User: The target is the HopJ type III effector protein: MSIRQSDVSALLNGLNKKAIEFNDVISFIDDFYRYAPAPFVNGMAHNAAGENEGSAKIFGFAKHHRLNQLDTLKLFGEHYQKVQATPKGVDHPNIRNFLHWGWQAFLMEKNPLTLRPSVDTSTL

The starting nanobody, numbered sequentially along its chain, is: QGQLVESGGGLVQPGGSLRLSCADAGDGFSDYSIAWYRQAPGKERELVARILSEGVIVYADFVKGRFTISRDNAKSTLYLQMNSLKPEDTAMYYCARIPKDIPSLRYWGQGTRVTVSA

Folding the sequences together gives this model.
């Protein structure tokens, strides 16, 4: 099963217009992916399997769809906006680390997201 | 929140059309989003179409332009127009509320059966 480029673009546009928010992104991801906890490292943040499930889902999705740093940050919705408004804050360490380090300091050996099976076999 | 009641299912020939309705879907975009799902025998329940907000609609890949989701806020009703139906569209069709504060939850209707067969 695949998620179309137009669906990813619609999601990002909805976030940009503030028509949708972070939990809409999470529930969208949950509709297309199964989640299995996996650890990841993000700059200075070390996330054990099952920690920061929301961040794990956002980064797992962004990796599957090869999103750049900015588009990945946008998927955090209002939480990214909070981080931008509070440059000296300490909340949302995964967003703050990814803002500073981007993909170059990111390691996720096993993606926690696996595409759900589909009944439509007409793709060939 | 009210009970979701689906209707409009039935038996239809391949290439036919059906319009599904979900009554009492509510006007709670601030509190939840609303979607259509389906479940074929022995398969997982899967997304068909979802309204995230006004102007933000997502379709599963298998829809390929054949189905259209819409919402009548005045009637608190969600619709799914299904055209060019195929045998593989045979399933129970459910509407669901997806609460924004707990995005892993779905509040399901009872479902309506769609059968596409000669």
């Amino acid at each position: 099963m695949s998620i179309r480029q137009s669906d990813v673009s619609a999601l990002l546009n909805g976030l940009n217009k503030k028509a949708i928010e972070f939990n809409d992104v999470i529930s969208f991801i949950d509709d297309f992916y199964r989640y299995a906890p996996a650890p990841f490292v993000n700059g200075m943040a070390h996330n054990a399997a099952g920690e920061n499930e929301g961040s794990a889902k956002i980064f797992g999705f962004a990796k599957h769809h090869r999103l750049n740093q900015l588009d990945t940050l946008k998927l955090f919705g209002e939480h990214y906006q909070k981080v931008q408004a509070t440059p000296k804050g300490v909340d949302h360490p995964n967003i703050r680390n990814f803002l500073h380090w981007g993909w170059q300091a990111f390691l996720m050996e096993k993606n926690p997201l696996t595409l759900r099976p589909s009944v439509d076999t007409s793709t060939l | 929140q009210g009970q979701l009641v689906e209707s409009g299912g039935g038996l239809v020939q391949p290439g036919g059309s059906l319009r599904l309705s979900c009554a009492d879907a509510g006007d709670g975009f601030s509190d939840y989003s609303i979607a259509w799902y389906r479940q074929a025998p022995g398969k997982e329940r899967e997304l068909v179409a979802r309204i995230l907000s006004e102007g933000v609609i997502v379709y599963a890949d298998f829809v390929k332009g054949r189905f259209t989701i819409s919402r009548d806020n005045a009637k608190s009703t969600l619709y799914l127009q299904m055209n060019s139906l195929k045998p593989e569209d045979t399933a129970m069709y459910y509407c669901a509320r997806i609460p924004k504060d707990i995005p892993s939850l779905r509040y399901w209707g009872q479902g309506t059966r769609v059968t596409v067969s000669a």

All structures and outcomes here are computed predictions, with no experimental confirmation.

Should the binder substitutions L52F and D101T be avoided?

Model: No, together they boost predicted binding, and this mutant becomes the incumbent, the design that further substitutions build on. In CDR2, L52 rests only against target D24, whereas F52 also reaches target L11, I20 and F28. Position 101 in CDR3 just grazes target N23 either way. An aromatic ring filling a hydrophobic patch is the likelier explanation, though neither substitution is tested alone.

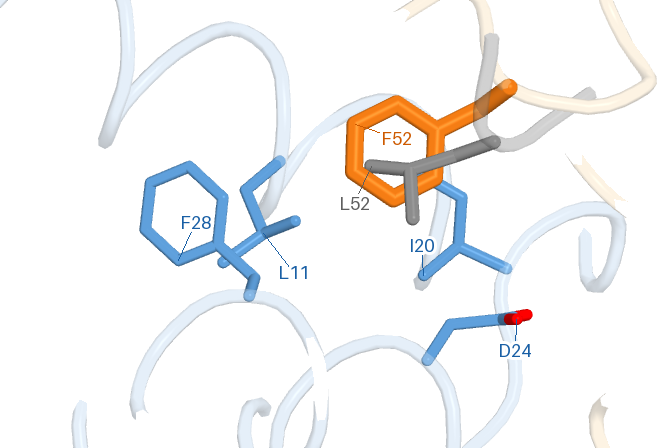
L52F is shown with the old side chain in gray, the new one in orange, and target L11, I20, D24 and F28 in blue. Each close-up shows one of several predicted models, with close polar atoms joined by dashes; a bond that most other predictions lack is treated as absent in the text.

User: Where does the mutant with D31N, F52L and V56Y land relative to the incumbent?

Model: Far below it, with no reliable predicted complex. Binder D31 in CDR1 has no lasting target contact, but F52L removes the ring, and V56Y puts a bulky side chain where valine fits against target A10 and I20. Lost packing and crowding may both contribute.

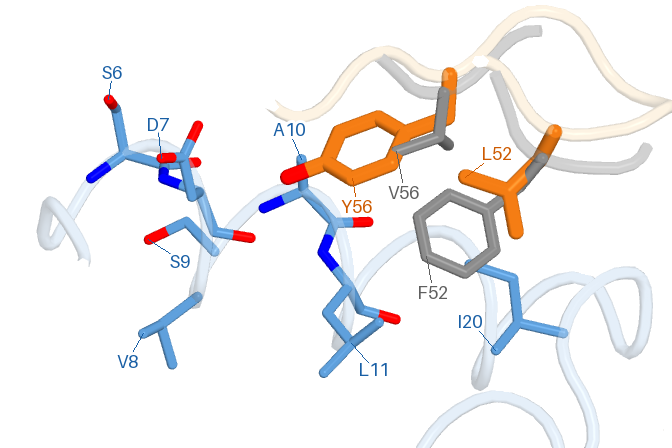
F52L and V56Y are overlaid on the incumbent's pose near target D7, A10, L11 and I20.

User: How is the thermodynamic favourability of binding affected by F52P?

Model: It is predicted to fall sharply, and the binder can no longer be placed with confidence. Proline cannot match phenylalanine's reach across target L11, I20, D24 and F28, and its constrained backbone may also distort CDR2.

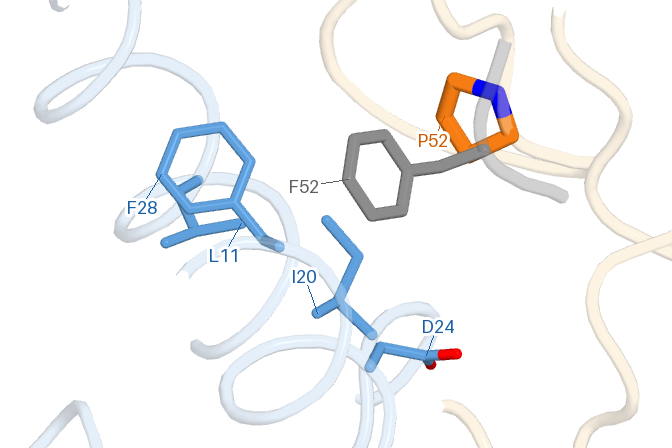
F52P is overlaid on the incumbent's pose beside target L11, I20, D24 and F28.

User: Is binding lost with F52P, E54Y and R106H?

Model: Yes, predicted binding declines steeply, leaving no dependable pose. In the incumbent, binder E54 lies against target A19, while R106 in CDR3 forms a salt bridge with target D31 and a hydrogen bond to the target S27 backbone. Histidine, shorter and mostly neutral, seems a poor replacement for that arginine. However, F52P alone is already very damaging, so the other effects are hidden.

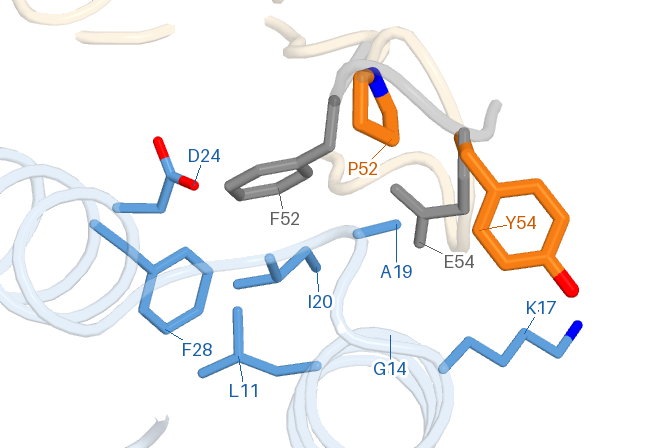
E54Y and F52P are overlaid on the incumbent's pose near target L11, A19, I20, D24 and F28.

User: Should the pair V56T and K100H be avoided?

Model: Yes, predicted binding drops heavily, and no convincing complex emerges. V56T brings a hydroxyl to the nonpolar contact with target A10 and I20. K100H replaces a CDR3 lysine that pairs with target D24 and makes a backbone hydrogen bond with target N23. Either added polarity or lost charge could be responsible.

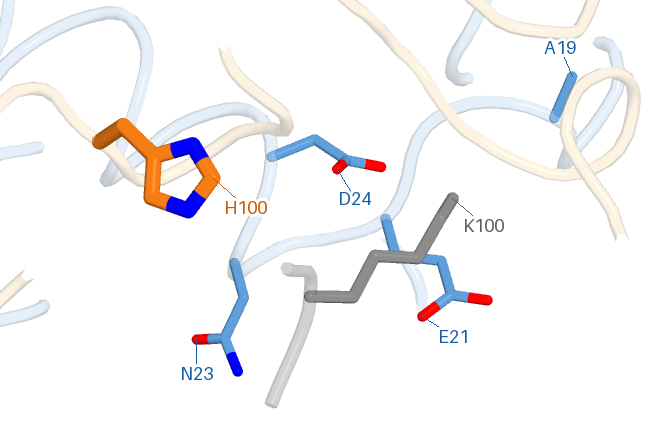
K100H is overlaid on the incumbent's pose beside target A19, E21, N23 and D24.

User: Where does the combination of D31N, F52L and E54G land?

Model: Below the incumbent in the predictions. Binder L52 keeps target D24 but gives up L11, I20 and F28, G54 only skims target A19, and N31 makes no regular contact. The missing ring is the likeliest cost. This mutant still docks, which points toward V56Y as a source of the earlier collapse alongside D31N and F52L.

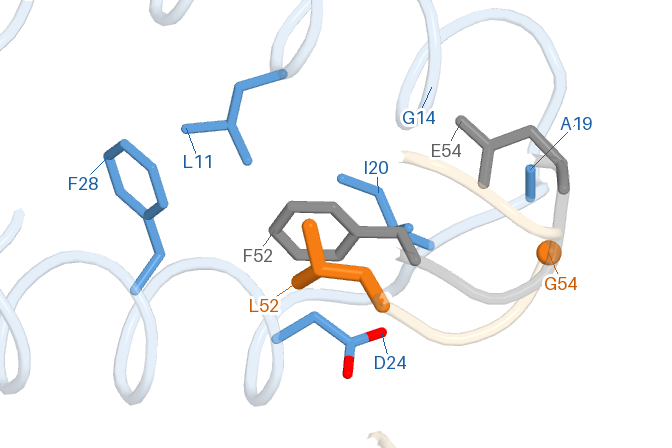
F52L and E54G are shown with target L11, A19, I20, D24 and F28.

User: How does E54G alone affect the favourability of binding?

Model: It goes up in the predictions, so G54 joins F52 and T101 in the incumbent. Most of the contact with target A19 disappears, while binder framework residues K43 and E46 pick up target V119 and M1, respectively. Removing a negative charge near the acidic target residues E21 and D24 may help. The result also suggests that the previous mutant's decline comes from its other substitutions.

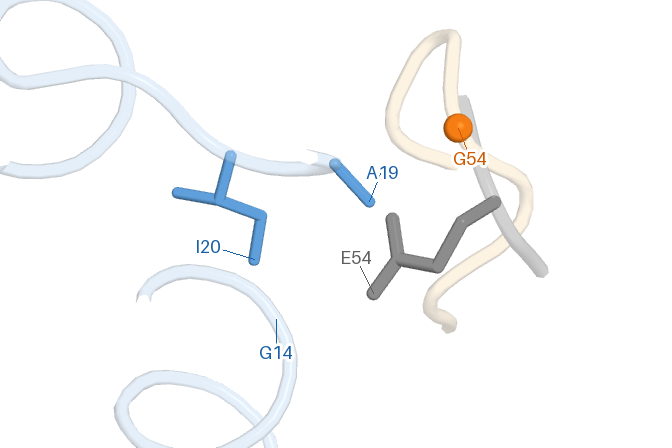
E54G is shown beside target G14, A19 and I20.

User: Is binding lost with P103Y and R106K?

Model: Yes, modelled binding declines severely, and the binder's placement becomes uncertain. P103 in CDR3 nestles against N23, I26 and S27 on a target helix, where tyrosine may be too large. Lysine keeps the charge of R106 but lacks the branched group suited to engaging target S27 and D31 together. Their separate costs are unknown.

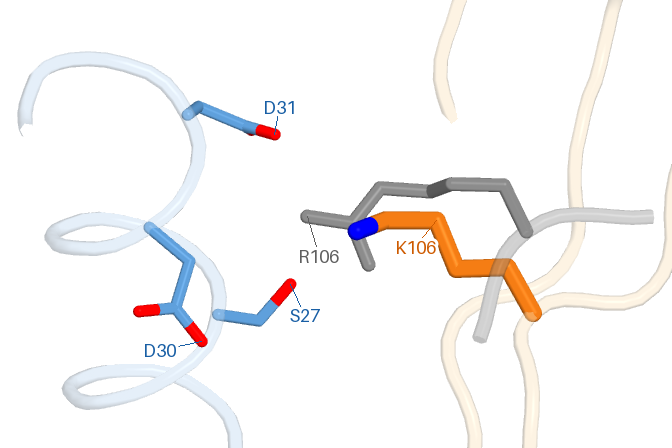
R106K is shown with target S27, D30 and D31.

User: Should the set D31N, I34M and T101S be avoided?

Model: Yes, predicted binding drops. Binder positions 31 and 34 in CDR1 hold no stable contact before or after, and serine at 101 brushes target N23 just as threonine does. The contacts do not explain the decline.

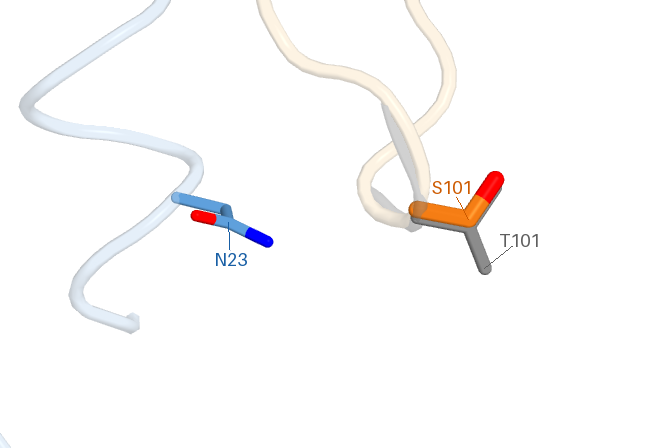
T101S is shown next to target N23.

User: Where does the mutant with D31L, G54K and T101D land?

Model: Above the incumbent in the predictions, and all three substitutions carry forward. Binder K54 restores packing against target A19, while L31 stays off the interface and D101 remains marginal at target N23. Elsewhere, binder Y59 gains contact with target R4 and a backbone hydrogen bond with target D7, and binder K43 leaves target V119. Lysine fits the idea that position 54 does better without a negative charge, but it cannot take sole credit.

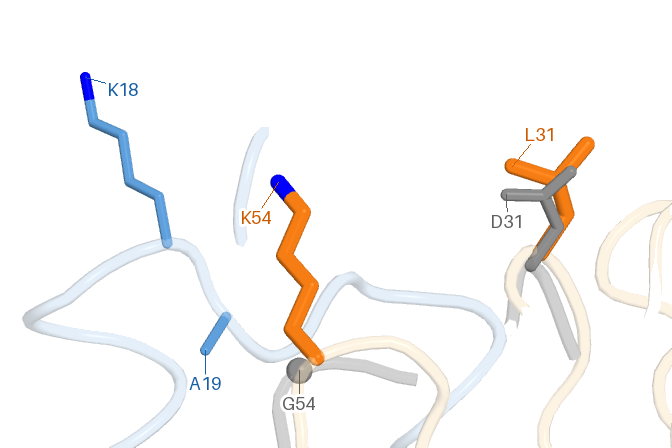
G54K and D31L are shown with target K18 and A19.

User: How is the favourability of binding affected by G28N, I34M and D101S?

Model: It is computed to go down. Binder positions 28 and 34 form no persistent contacts in either design, and 101 still only grazes target N23, so the interface offers no clear cause. Both mutants containing I34M fare worse, which might reflect altered packing inside the nanobody, but that substitution is not isolated.

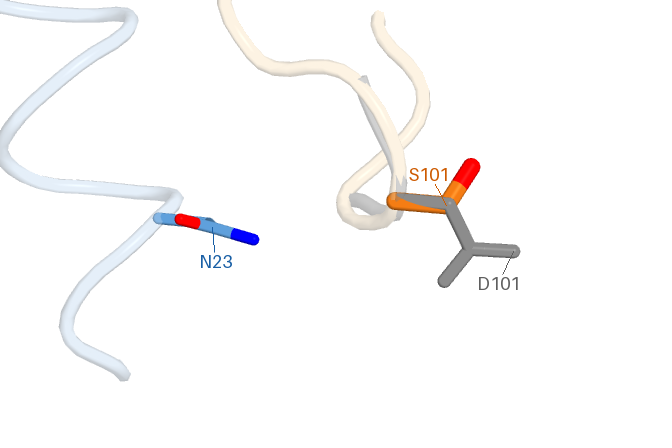
D101S is shown next to target N23.

User: Is binding lost with L105K?

Model: No, predicted binding is preserved at about the same level, and the incumbent keeps L105. Neither side chain at this CDR3 position engages the target consistently, which probably explains the tolerance. Binder K43 regains target V119 without evident benefit.

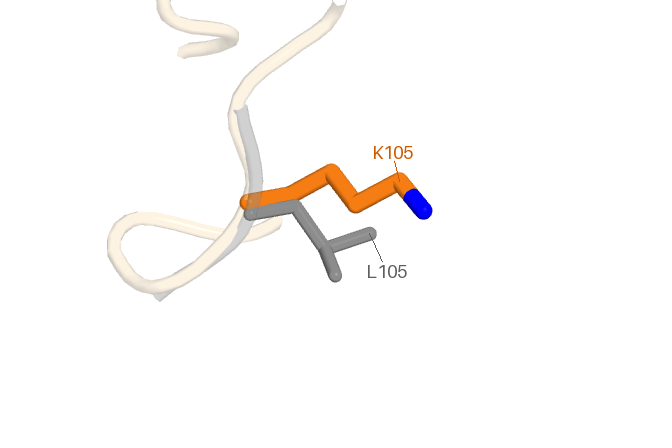
L105K is shown with no target residue close enough to draw.

User: Should K54T with P103L be avoided?

Model: Yes, expected binding drops sharply, with no trustworthy pose. The pair replaces the lysine lying against target A19 and the proline lying against target N23, I26 and S27. Since binder position 54 accepts even glycine, P103L is the stronger suspect. Proline may both fit the helix surface and hold CDR3 in shape.

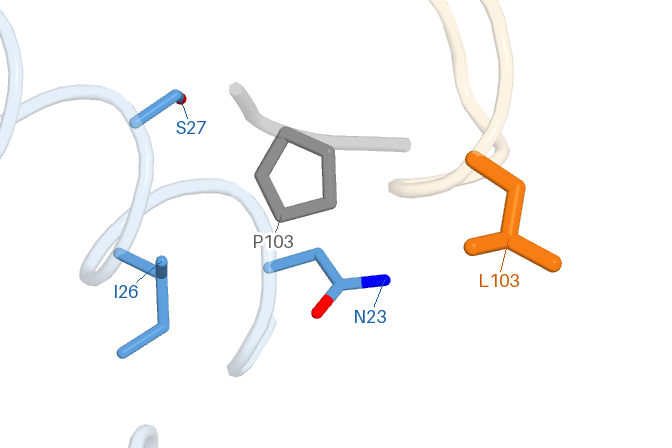
P103L is overlaid on the incumbent's pose beside target N23, I26 and S27.

User: Where does the mutant with Y59E, D101T and R106K land?

Model: Far below the incumbent in predicted binding. E59 in CDR2 keeps tyrosine's contacts with target R4 and D7 and adds a salt bridge to R4, while T101 remains peripheral. K106 still pairs with target D31 but loses the hydrogen bond to the target S27 backbone. Binder E44, L47 and F52 also lose contact with target R116, D31 and F28, respectively. Charge alone may be insufficient at 106, although Y59E could share the blame.

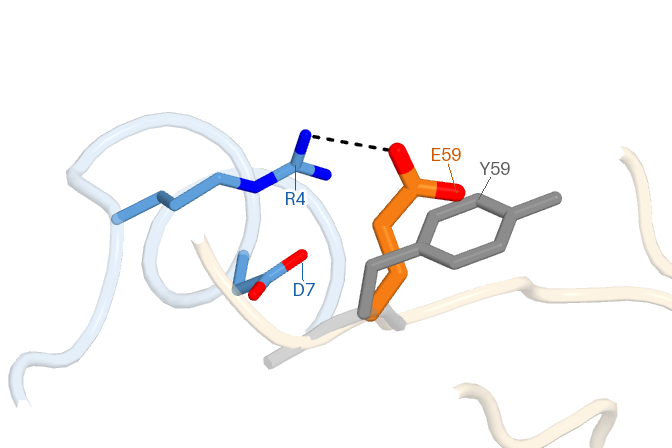
Y59E is shown with target R4 and D7.

User: How do V58F, K100Q and R106K affect the favourability of binding?

Model: It plunges in the predictions, and no well-defined complex remains. V58 in CDR2 sits against target D7 and F28, where phenylalanine may be crowded. K100Q removes the charge that pairs with target E21 in this incumbent. R106K again accompanies a large loss, but always in company, so its own share is uncertain.

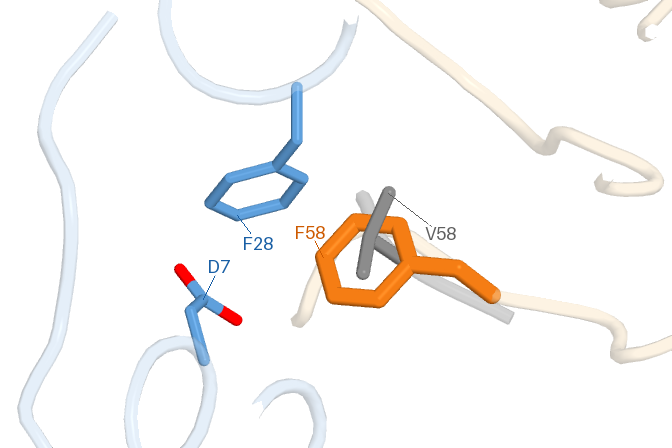
V58F is shown beside target D7 and F28.

User: Is binding lost with S33R and S104G?

Model: Yes, predicted binding declines greatly. S33 in CDR1 hardly reaches target D24, whereas R33 forms salt bridges with target E21 and D24. Yet binder Y59 loses its hold on target R4 and D7. Position 104 only skims target D30 either way. Arginine may shift the docking, or glycine may loosen CDR3. Either way, extra salt bridges do not guarantee a better design.

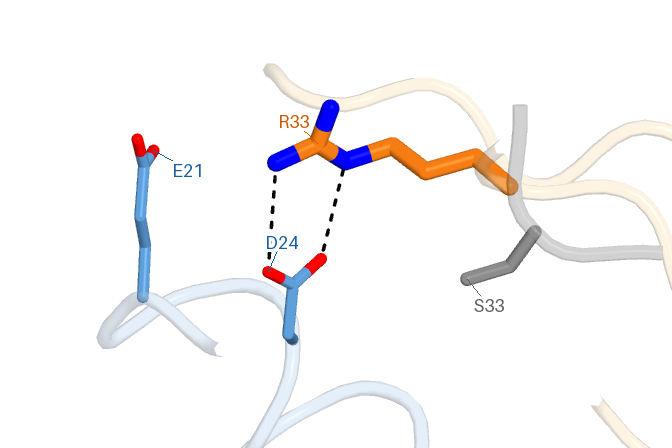
S33R is shown with target E21 and D24.

User: Should V56M be avoided?

Model: Yes, modelled binding drops. Methionine keeps valine's contacts with target A10 and I20 and adds L11, but its neighbours lose ground: binder F52 parts from target F28, binder V58 from target D7, and binder Y59 from target R4. The longer side chain seems to displace the surrounding CDR2 packing, and a new salt bridge from binder D61 to target R4 does not compensate.

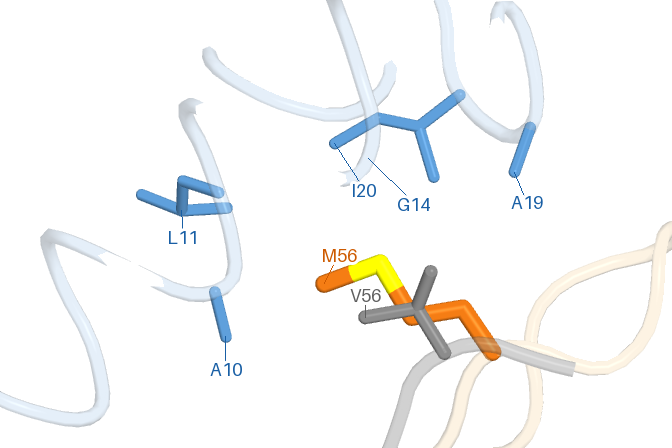
V56M is shown with target A10, L11, G14, A19 and I20.

User: Which design ranks best overall?

Model: The incumbent carrying D31L, L52F and E54K relative to the start, with position 101 back at aspartate. It is predicted to bind far better than the starting nanobody, and its interface is modelled with confidence.

Its sequence is: QGQLVESGGGLVQPGGSLRLSCADAGDGFSLYSIAWYRQAPGKERELVARIFSKGVIVYADFVKGRFTISRDNAKSTLYLQMNSLKPEDTAMYYCARIPKDIPSLRYWGQGTRVTVSA

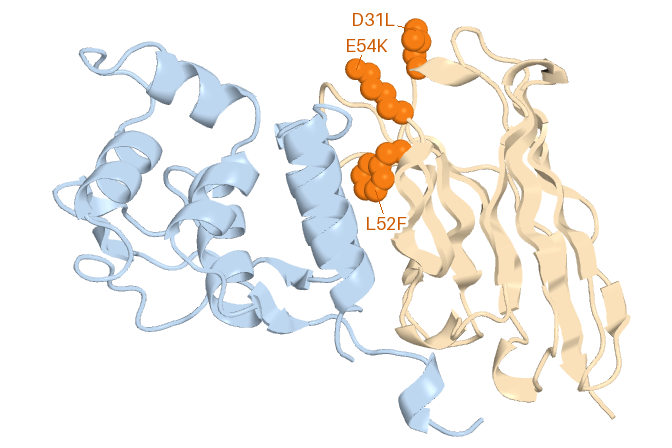
The whole complex is shown with the target in pale blue, the binder in pale orange, and D31L, L52F and E54K as orange spheres.

User: What does this target want from a binder?

Model: The predictions favour closely fitted hydrophobic packing beside positive charges. In CDR2, that means an aromatic F52 over target I20 and F28, compact valines at 56 and 58, and Y59 against target R4 and D7. Position 54 appears to suit glycine or lysine better than glutamate.

Binder R50, K100 and R106 meet the acidic stretch formed by target E21, D24 and D31, with binder P103 seated on the helix. The framework contributes through Y37 and L47 around target D31, and E44 opposite target R34 and R116, although these residues and R50 are never varied.

The predictions argue most directly against proline at 52 and methionine at 56. On the less certain evidence of combined substitutions, they also favour keeping K100, P103 and R106, avoiding S33R with S104G, and passing up new contacts that come at the expense of existing packing.